# Mutations in a nanobody modelled against a PqqD family protein

The target was a bacterial PqqD family protein: MKKSEVEKSKINLLDLIPVRNIKWEKKEDGLIILFKPKFEHAFFKKYVLPRLKKPYYKIKLDHVGSFTWELCDGSLRVKEVAKNLKDKFGEDVEPLYDRLALFLKSLEKTHLIFYKRQNK

The starting nanobody, numbered sequentially along its chain, was: EVQLVESGGGVVQPGRSLRLSCAASGFSIRLYTMHWVRQAPGKGLEWIGNINYRGTTNYNPSLKSLVTISRDDSTNTLYLQMNSLRAEDTAIYYCAREASPFIEEGYFDYWGKGTLVTVSS

The two are predicted to dock like this:
């Protein structure tokens, strides 16, 4: 991958607006649990998943992840999410952009978030 | 492609030491929390410990005095040093990658195939 393509990819992520796209809950300890379905294909999701005893994988976020997840309500760009993380946690989140990018890419790859466009 | 390959297992006598390696490819171990887990014959998985992105280690309290986890970022390799080995340490040893930053530990997305350690006289 060319250096300019890597830099462009990074800039494009910062301008995206992440939106939560899965069932979740906030536990009594303040941490968030995501409920990732075991099947994502529409047929299996509609006809198989409801018949499972445990149709979800539970993913518990740490304090940084939980704070980030709550910000992913469709109102902030990734760069604004990053600023909020830096303001809240300081050096504890460094290297911030690399780690935030990994987190968001993992969530998007597994359809736990999506990105919306600015102004429709 | 993400791969984890453990090595260094084998037959060792009780009381001896052994160092296991986990060679990682397809990602930088520096950015992830990496874990060691083992499974003794007929038993469930037992967490040994981890090393996070800042190099901080955490250990299963029952094993803390016997094990040391380290990593070499330049070779992308994770290590488990085990001392004063006992028969009960006989197990398949796995390295595992924590699925993502900002997730509580114990959520793994990639595992190695394991390396067998047999502690026997």
């Amino acid at each position: 991958m060319k250096k300019s393509e890597v830099e462009k990819s990074k800039i494009n992520l910062l301008d995206l607006i992440p939106v939560r796209n899965i069932k979740w809950e906030k536990k009594e300890d303040g941490l968030i649990i995501l409920f990732k379905p075991k099947f994502e294909h529409a047929f299996f999701k509609k006809y198989v998943l409801p018949r499972l005893k445990k149709p979800y994988y539970k993913i518990k976020l740490d304090h940084v992840g939980s704070f980030t997840w709550e910000l992913c309500d469709g109102s902030l760009r990734v760069k604004e999410v990053a600023k909020n993380l830096k303001d809240k946690f300081g050096e504890d989140v460094e290297p911030l952009y690399d780690r935030l990018a990994l987190f968001l890419k993992s969530l998007e790859k597994t359809h736990l978030i999506f990105y919306k466009r600015q102004n429709k | 492609e993400v791969q984890l390959v453990e090595s260094g297992g084998g037959v060792v006598q009780p009381g001896r030491s052994l160092r296991l390696s986990c060679a990682a490819s397809g990602f930088s171990i520096r950015l992830y929390t990496m874990h060691w887990v083992r499974q003794a014959p007929g038993k469930g998985l037992e967490w040994i410990g981890n090393i996070n992105y800042r190099g901080t280690t955490n250990y299963n309290p029952s094993l803390k005095s016997l094990v040391t986890i380290s990593r070499d970022d330049s070779t992308n390799t994770l290590y488990l040093q085990m001392n004063s080995l006992r028969a009960e340490d006989t197990a398949i040893y796995y390295c595992a990658r924590e699925a993502s930053p900002f997730i509580e530990e114990g959520y793994f997305d990639y595992w190695g195939k394991g390396t067998l350690v047999t502690v026997s006289s």

All structures and binding effects described here were computed rather than measured.

## Round 1: Leu31Gly

Leu31, in the nanobody's CDR1 loop, rested against target Leu102. Predicted binding was weaker with glycine, and the starting design remained the parent. The mutant could not be placed reliably on the target; lost hydrophobic contact or a more flexible loop may have been responsible.

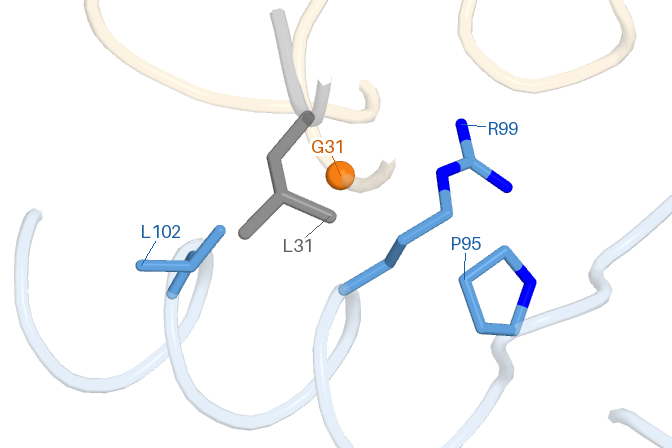
Leu31Gly near target Pro95, Arg99 and Leu102, with the old side chain in gray, the new residue in orange and target residues in blue. Here and below, any dashes link polar atoms that lie close in one sampled model; only those that persist from model to model count as bonds in the text.

## Round 2: Phe102Ser

Phe102 in CDR3 sat among target Val64, Gly65, Arg99, Leu100 and Phe103, and formed a backbone-to-backbone hydrogen bond with Asp62. Serine was expected to reduce affinity greatly and was discarded. No dependable binding geometry emerged, probably because a small polar side chain could not fill this largely hydrophobic pocket.

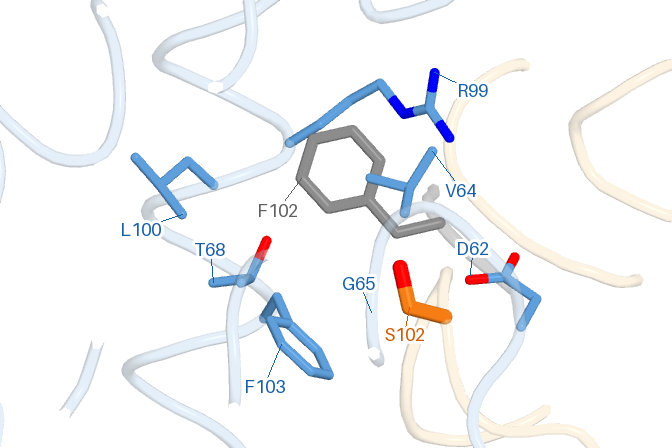
Phe102Ser among target Asp62, Val64, Leu100 and Phe103.

## Round 3: Tyr107Asp

Tyr107 in CDR3 lay against target Ile59. Replacing it with aspartate left predicted binding essentially unchanged, so the parent was kept. Asp107 made no persistent target contact, suggesting that the ring had contributed little.

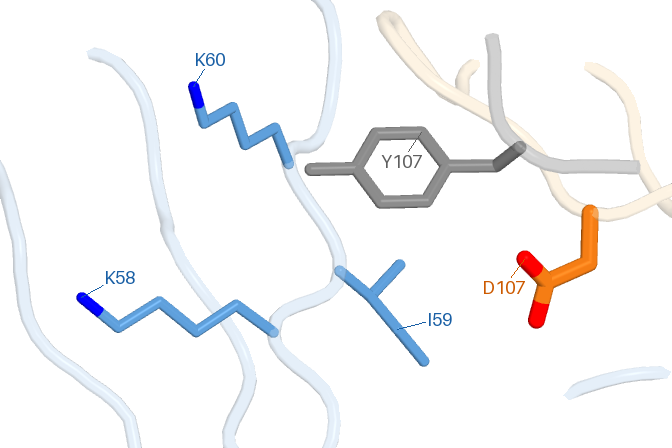
Tyr107Asp beside target Lys58, Ile59 and Lys60.

## Round 4: Pro101Ile

Pro101 in CDR3 contacted target Arg99 and Leu102. Isoleucine gave weaker predicted binding and was not retained. The mutant's placement was uncertain. Since both residues are nonpolar, proline's compact shape or its restraint of the backbone may have mattered.

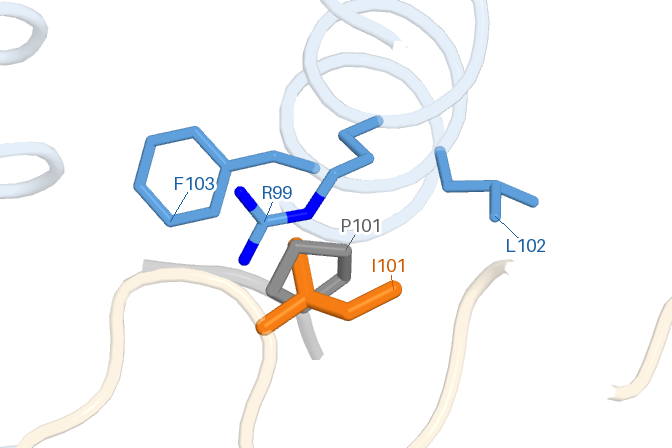
Pro101Ile near target Arg99, Leu102 and Phe103.

## Round 5: Phe102Tyr

This mutation added a hydroxyl to nanobody Phe102, in the pocket lined by target Val64, Gly65, Arg99, Leu100 and Phe103. It was expected to enhance affinity, and the mutant became the parent. Tyrosine preserved those contacts and the backbone bond to target Asp62. Elsewhere, the backbone of nanobody Leu31 gained a hydrogen bond to target Arg99, while nanobody Glu104 lost contact with Asp62. The hydroxyl had no evident partner, so the local contacts did not explain the gain.

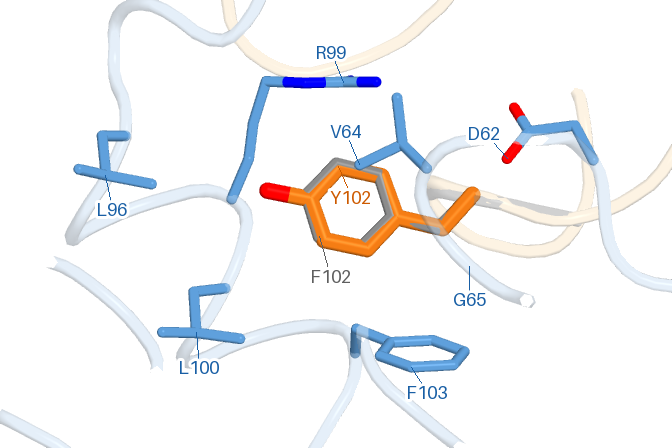
Phe102Tyr among target Asp62, Val64, Arg99, Leu100 and Phe103.

## Round 6: Pro101Leu+Tyr102Glu

In the parent, Pro101 touched target Arg99 and Leu102, and Tyr102 filled the neighbouring pocket. Predicted binding was far weaker after the double mutation, which was dropped. No reliable complex was obtained. Burying a carboxylate in place of the ring would probably be costly, although the loss of proline could also have contributed.

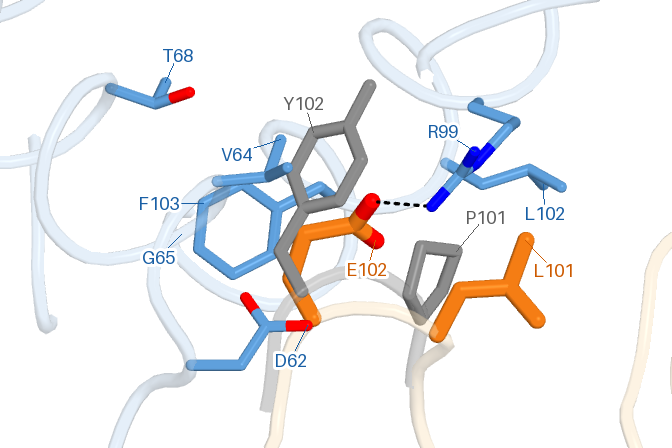
Pro101Leu+Tyr102Glu near target Val64, Arg99, Leu102 and Phe103.

## Round 7: Leu31Ser+Tyr32Phe

Both CDR1 residues contacted target Leu102; Leu31 also met Asp98 and bonded through its backbone to Arg99. Together, the mutations were expected to reduce affinity sharply, and the parent stood. The mutant had no trustworthy bound position. A cost for shrinking Leu31 would agree with round 1, but could not be separated from that of removing the Tyr32 hydroxyl.

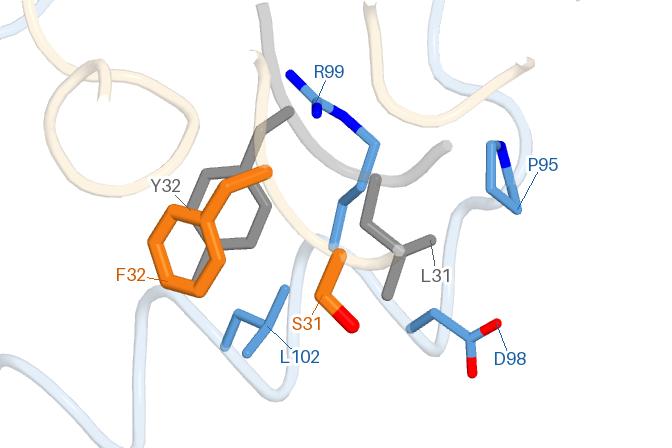
Leu31Ser+Tyr32Phe beside target Asp98, Arg99 and Leu102.

## Round 8: Tyr53Phe

Tyr53 in CDR2 hydrogen-bonded to the backbone of target Asp92 and leaned on Arg99. With phenylalanine, predicted affinity was about the same, and the mutation was not adopted. Phe53 contacted target Glu94, Pro95 and Arg99, while nanobody Arg54 gained a salt bridge to Asp92. These contacts may have offset the missing hydrogen bond.

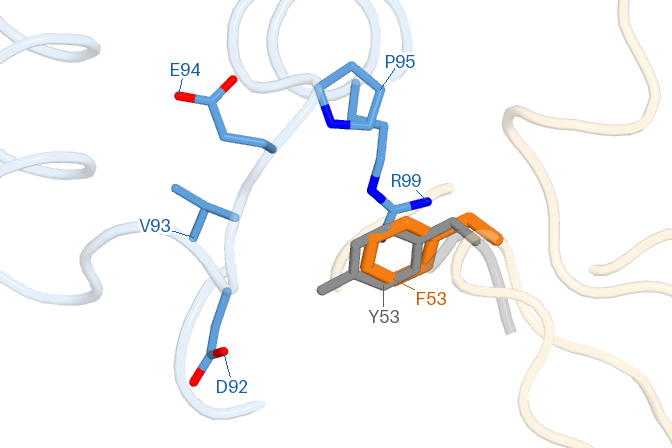
Tyr53Phe near target Asp92, Glu94, Pro95 and Arg99.

## Round 9: Tyr32Ile+Glu104Ala

Nanobody Tyr32 touched target Leu102, while Glu104 in CDR3 lay against target Lys60, their backbones hydrogen-bonded. Predicted binding was stronger, and both mutations were carried forward. Ile32 only grazed target Arg99 and Leu102, whereas Ala104 kept both interactions with Lys60. Nanobody Leu31 gained packing against target Arg99, and Arg54 a salt bridge to target Asp92. The glutamate's charge appeared dispensable, and a smaller residue 32 may have let CDR1 settle differently, but neither mutation was tested alone.

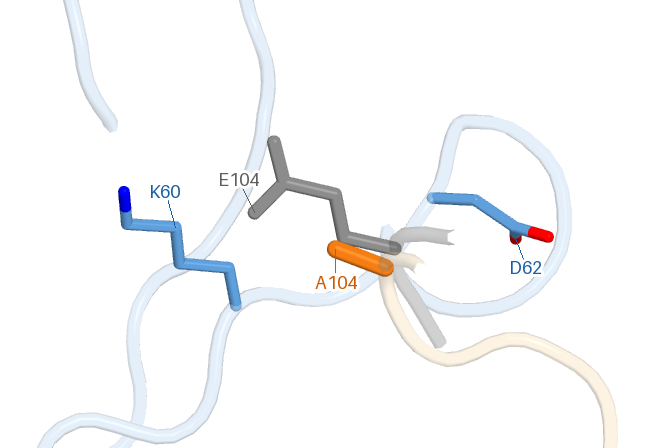
Glu104Ala beside target Lys60 and Asp62.

## Round 10: Tyr102Arg

Arginine replaced nanobody Tyr102, whose ring contacted target Val64, Gly65, Arg99, Leu100 and Phe103. A large reduction in affinity was predicted, so tyrosine stayed. The complex could not be modelled with confidence. A positive charge probably suited neither the hydrophobic lining nor nearby target Arg99.

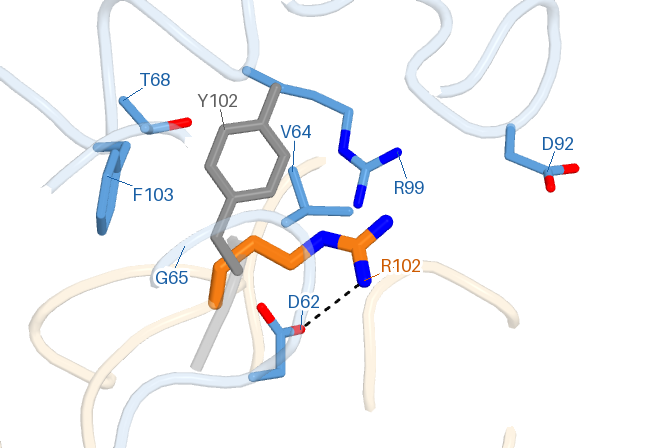
Tyr102Arg among target Asp62, Val64, Arg99 and Phe103.

## Round 11: Ile32Asp+Tyr53Gln

The parent's Ile32 brushed target Arg99 and Leu102, and its Tyr53 engaged Arg99 and the Asp92 backbone. The pair weakened predicted binding and was set aside. Gln53 hydrogen-bonded to target Arg99 and the backbones of Asp92 and Glu94, while Asp32 scarcely reached Arg99. Nanobody Leu31 lost its packing against Arg99, and Arg54 its salt bridge. The added hydrogen bonds may not have repaid these losses and the cost of stripping water from polar groups.

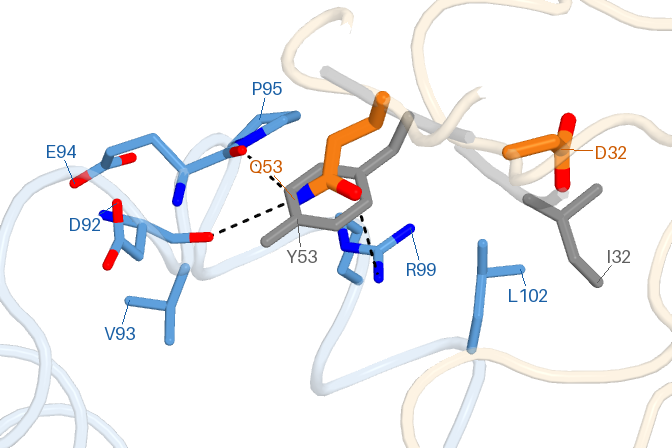
Ile32Asp+Tyr53Gln near target Asp92, Glu94, Arg99 and Leu102.

## Round 12: Tyr107Gly

In this parent, Tyr107 hydrogen-bonded to the backbones of target Lys58 and Lys60. Glycine made no appreciable difference to predicted binding, and tyrosine was retained. Gly107 had no lasting target contact, but nanobody Tyr102 bonded to the target Leu100 backbone, Ala104 met target Asp62, and Glu105 formed a backbone bond with target Lys60. This rearrangement may have compensated.

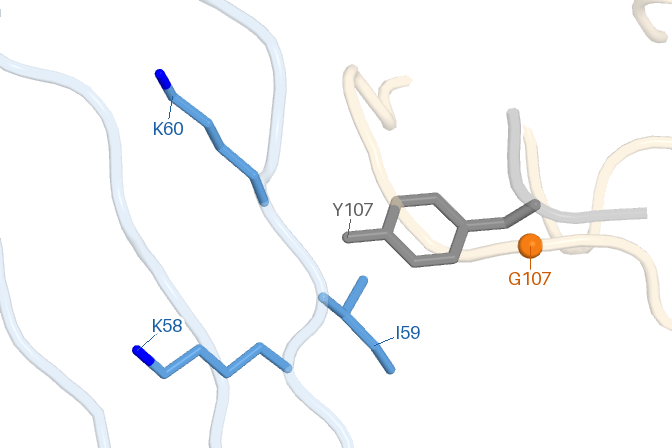
Tyr107Gly beside target Lys58, Ile59 and Lys60.

## Round 13: Leu31Phe

Nanobody Leu31 rested on target Asp98 and Arg99, with its backbone bonded to the latter. Phenylalanine was expected to reduce affinity and was rejected. It kept the hydrogen bond, but its packing shifted to target Pro95 and Asp98. Alongside the glycine and serine variants, this suggested a site suited to a medium-sized aliphatic side chain.

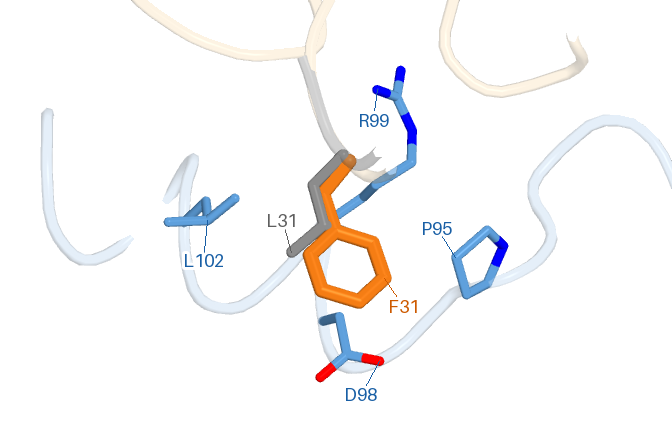
Leu31Phe near target Pro95, Asp98 and Arg99.

## Round 14: Ser100Asp

Ser100 in CDR3 made only glancing contact with target Leu102, Phe103 and Ser106. Predicted binding was much weaker with aspartate, leaving the parent unchanged. Asp100 hydrogen-bonded to target Ser106, and nanobody Ala104 gained contacts with target Leu61 and Asp62, but the Arg54 salt bridge disappeared. The new bond probably could not pay for placing a charge in nonpolar surroundings.

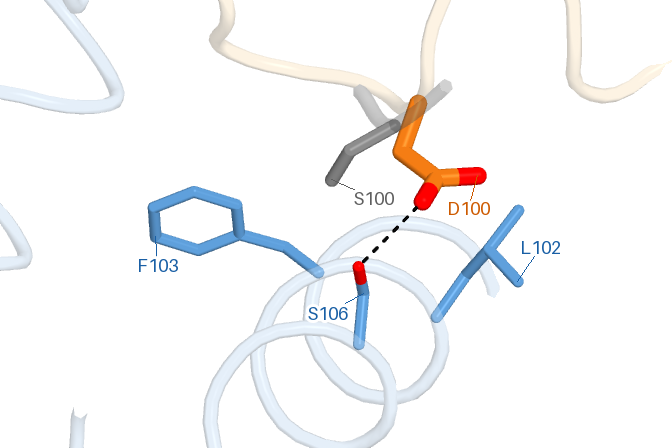
Ser100Asp beside target Leu102, Phe103 and Ser106.

## Round 15: Ser100Phe

The same serine, loosely adjoining target Leu102, Phe103 and Ser106, was changed to phenylalanine. This mutation was expected to enhance affinity and entered the parent. The ring nestled against target Ile59, Phe103, Ser106 and Leu107, apparently filling a hydrophobic space that serine had left open. Nanobody Ala104 and Tyr107 also gained contacts with target Asp62 and Tyr57, respectively.

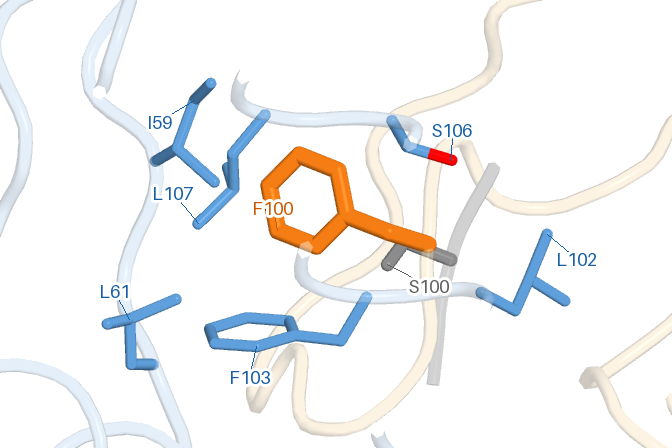
Ser100Phe among target Ile59, Phe103, Ser106 and Leu107.

## Round 16: Ile103His+Ala104Gln

Nanobody Ile103 skimmed the target from Ile59 to Asp62, while Ala104 contacted Lys60, Leu61 and Asp62 and shared a backbone bond with Lys60. The double mutant had weaker predicted binding and was not kept. His103 lay against target Leu61, and Gln104 preserved alanine's interactions while adding a hydrogen bond to the Leu61 backbone. Nanobody Tyr107 lost contact with target Tyr57. These changes did not clearly explain the decline or assign it to either mutation.

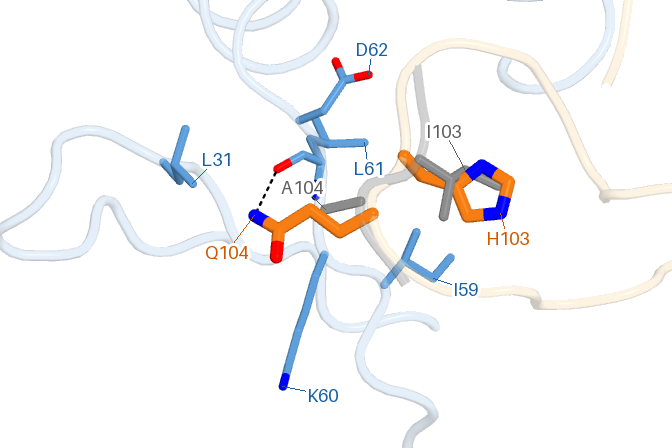
Ile103His+Ala104Gln along target Ile59, Lys60, Leu61 and Asp62.

## Final design: Tyr32Ile+Ser100Phe+Phe102Tyr+Glu104Ala

The best design arose in round 15, with a confidently modelled interface and far stronger predicted binding than the starting nanobody.

Its sequence was: EVQLVESGGGVVQPGRSLRLSCAASGFSIRLITMHWVRQAPGKGLEWIGNINYRGTTNYNPSLKSLVTISRDDSTNTLYLQMNSLRAEDTAIYYCAREAFPYIAEGYFDYWGKGTLVTVSS

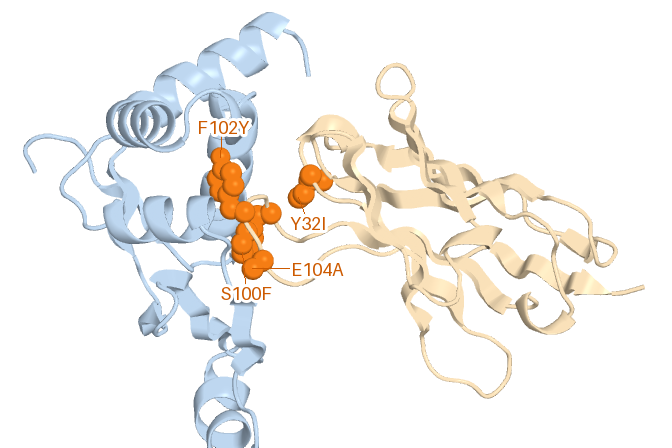
The final complex, with the target in pale blue, the nanobody in pale orange and the mutated side chains as orange spheres.

## What the predictions favored

The predictions favored a hydrophobic, aromatic CDR3 core. Phe100 covered target Ile59, Phe103 and Leu107, Pro101 met target Arg99, Leu102 and Phe103, and an aromatic residue at 102, preferably tyrosine, filled the pocket by target Val64 and Leu100. Backbone hydrogen bonds joined nanobody positions 102 and 104 to target Asp62 and Lys60, respectively, and alanine sufficed at 104.

Around this core, the models preferred leucine at nanobody position 31, accepted isoleucine at 32, and tolerated either tyrosine or phenylalanine at 53 beside target Arg99. Position 107 was permissive, at least before Phe100 was introduced.

The predictions argued against aspartate at 100, small or charged residues at 102, replacing Pro101, and shrinking or enlarging Leu31. Polar replacements that added hydrogen bonds repeatedly accompanied weaker predicted binding, so well-fitted nonpolar contact appeared the better guide for this surface.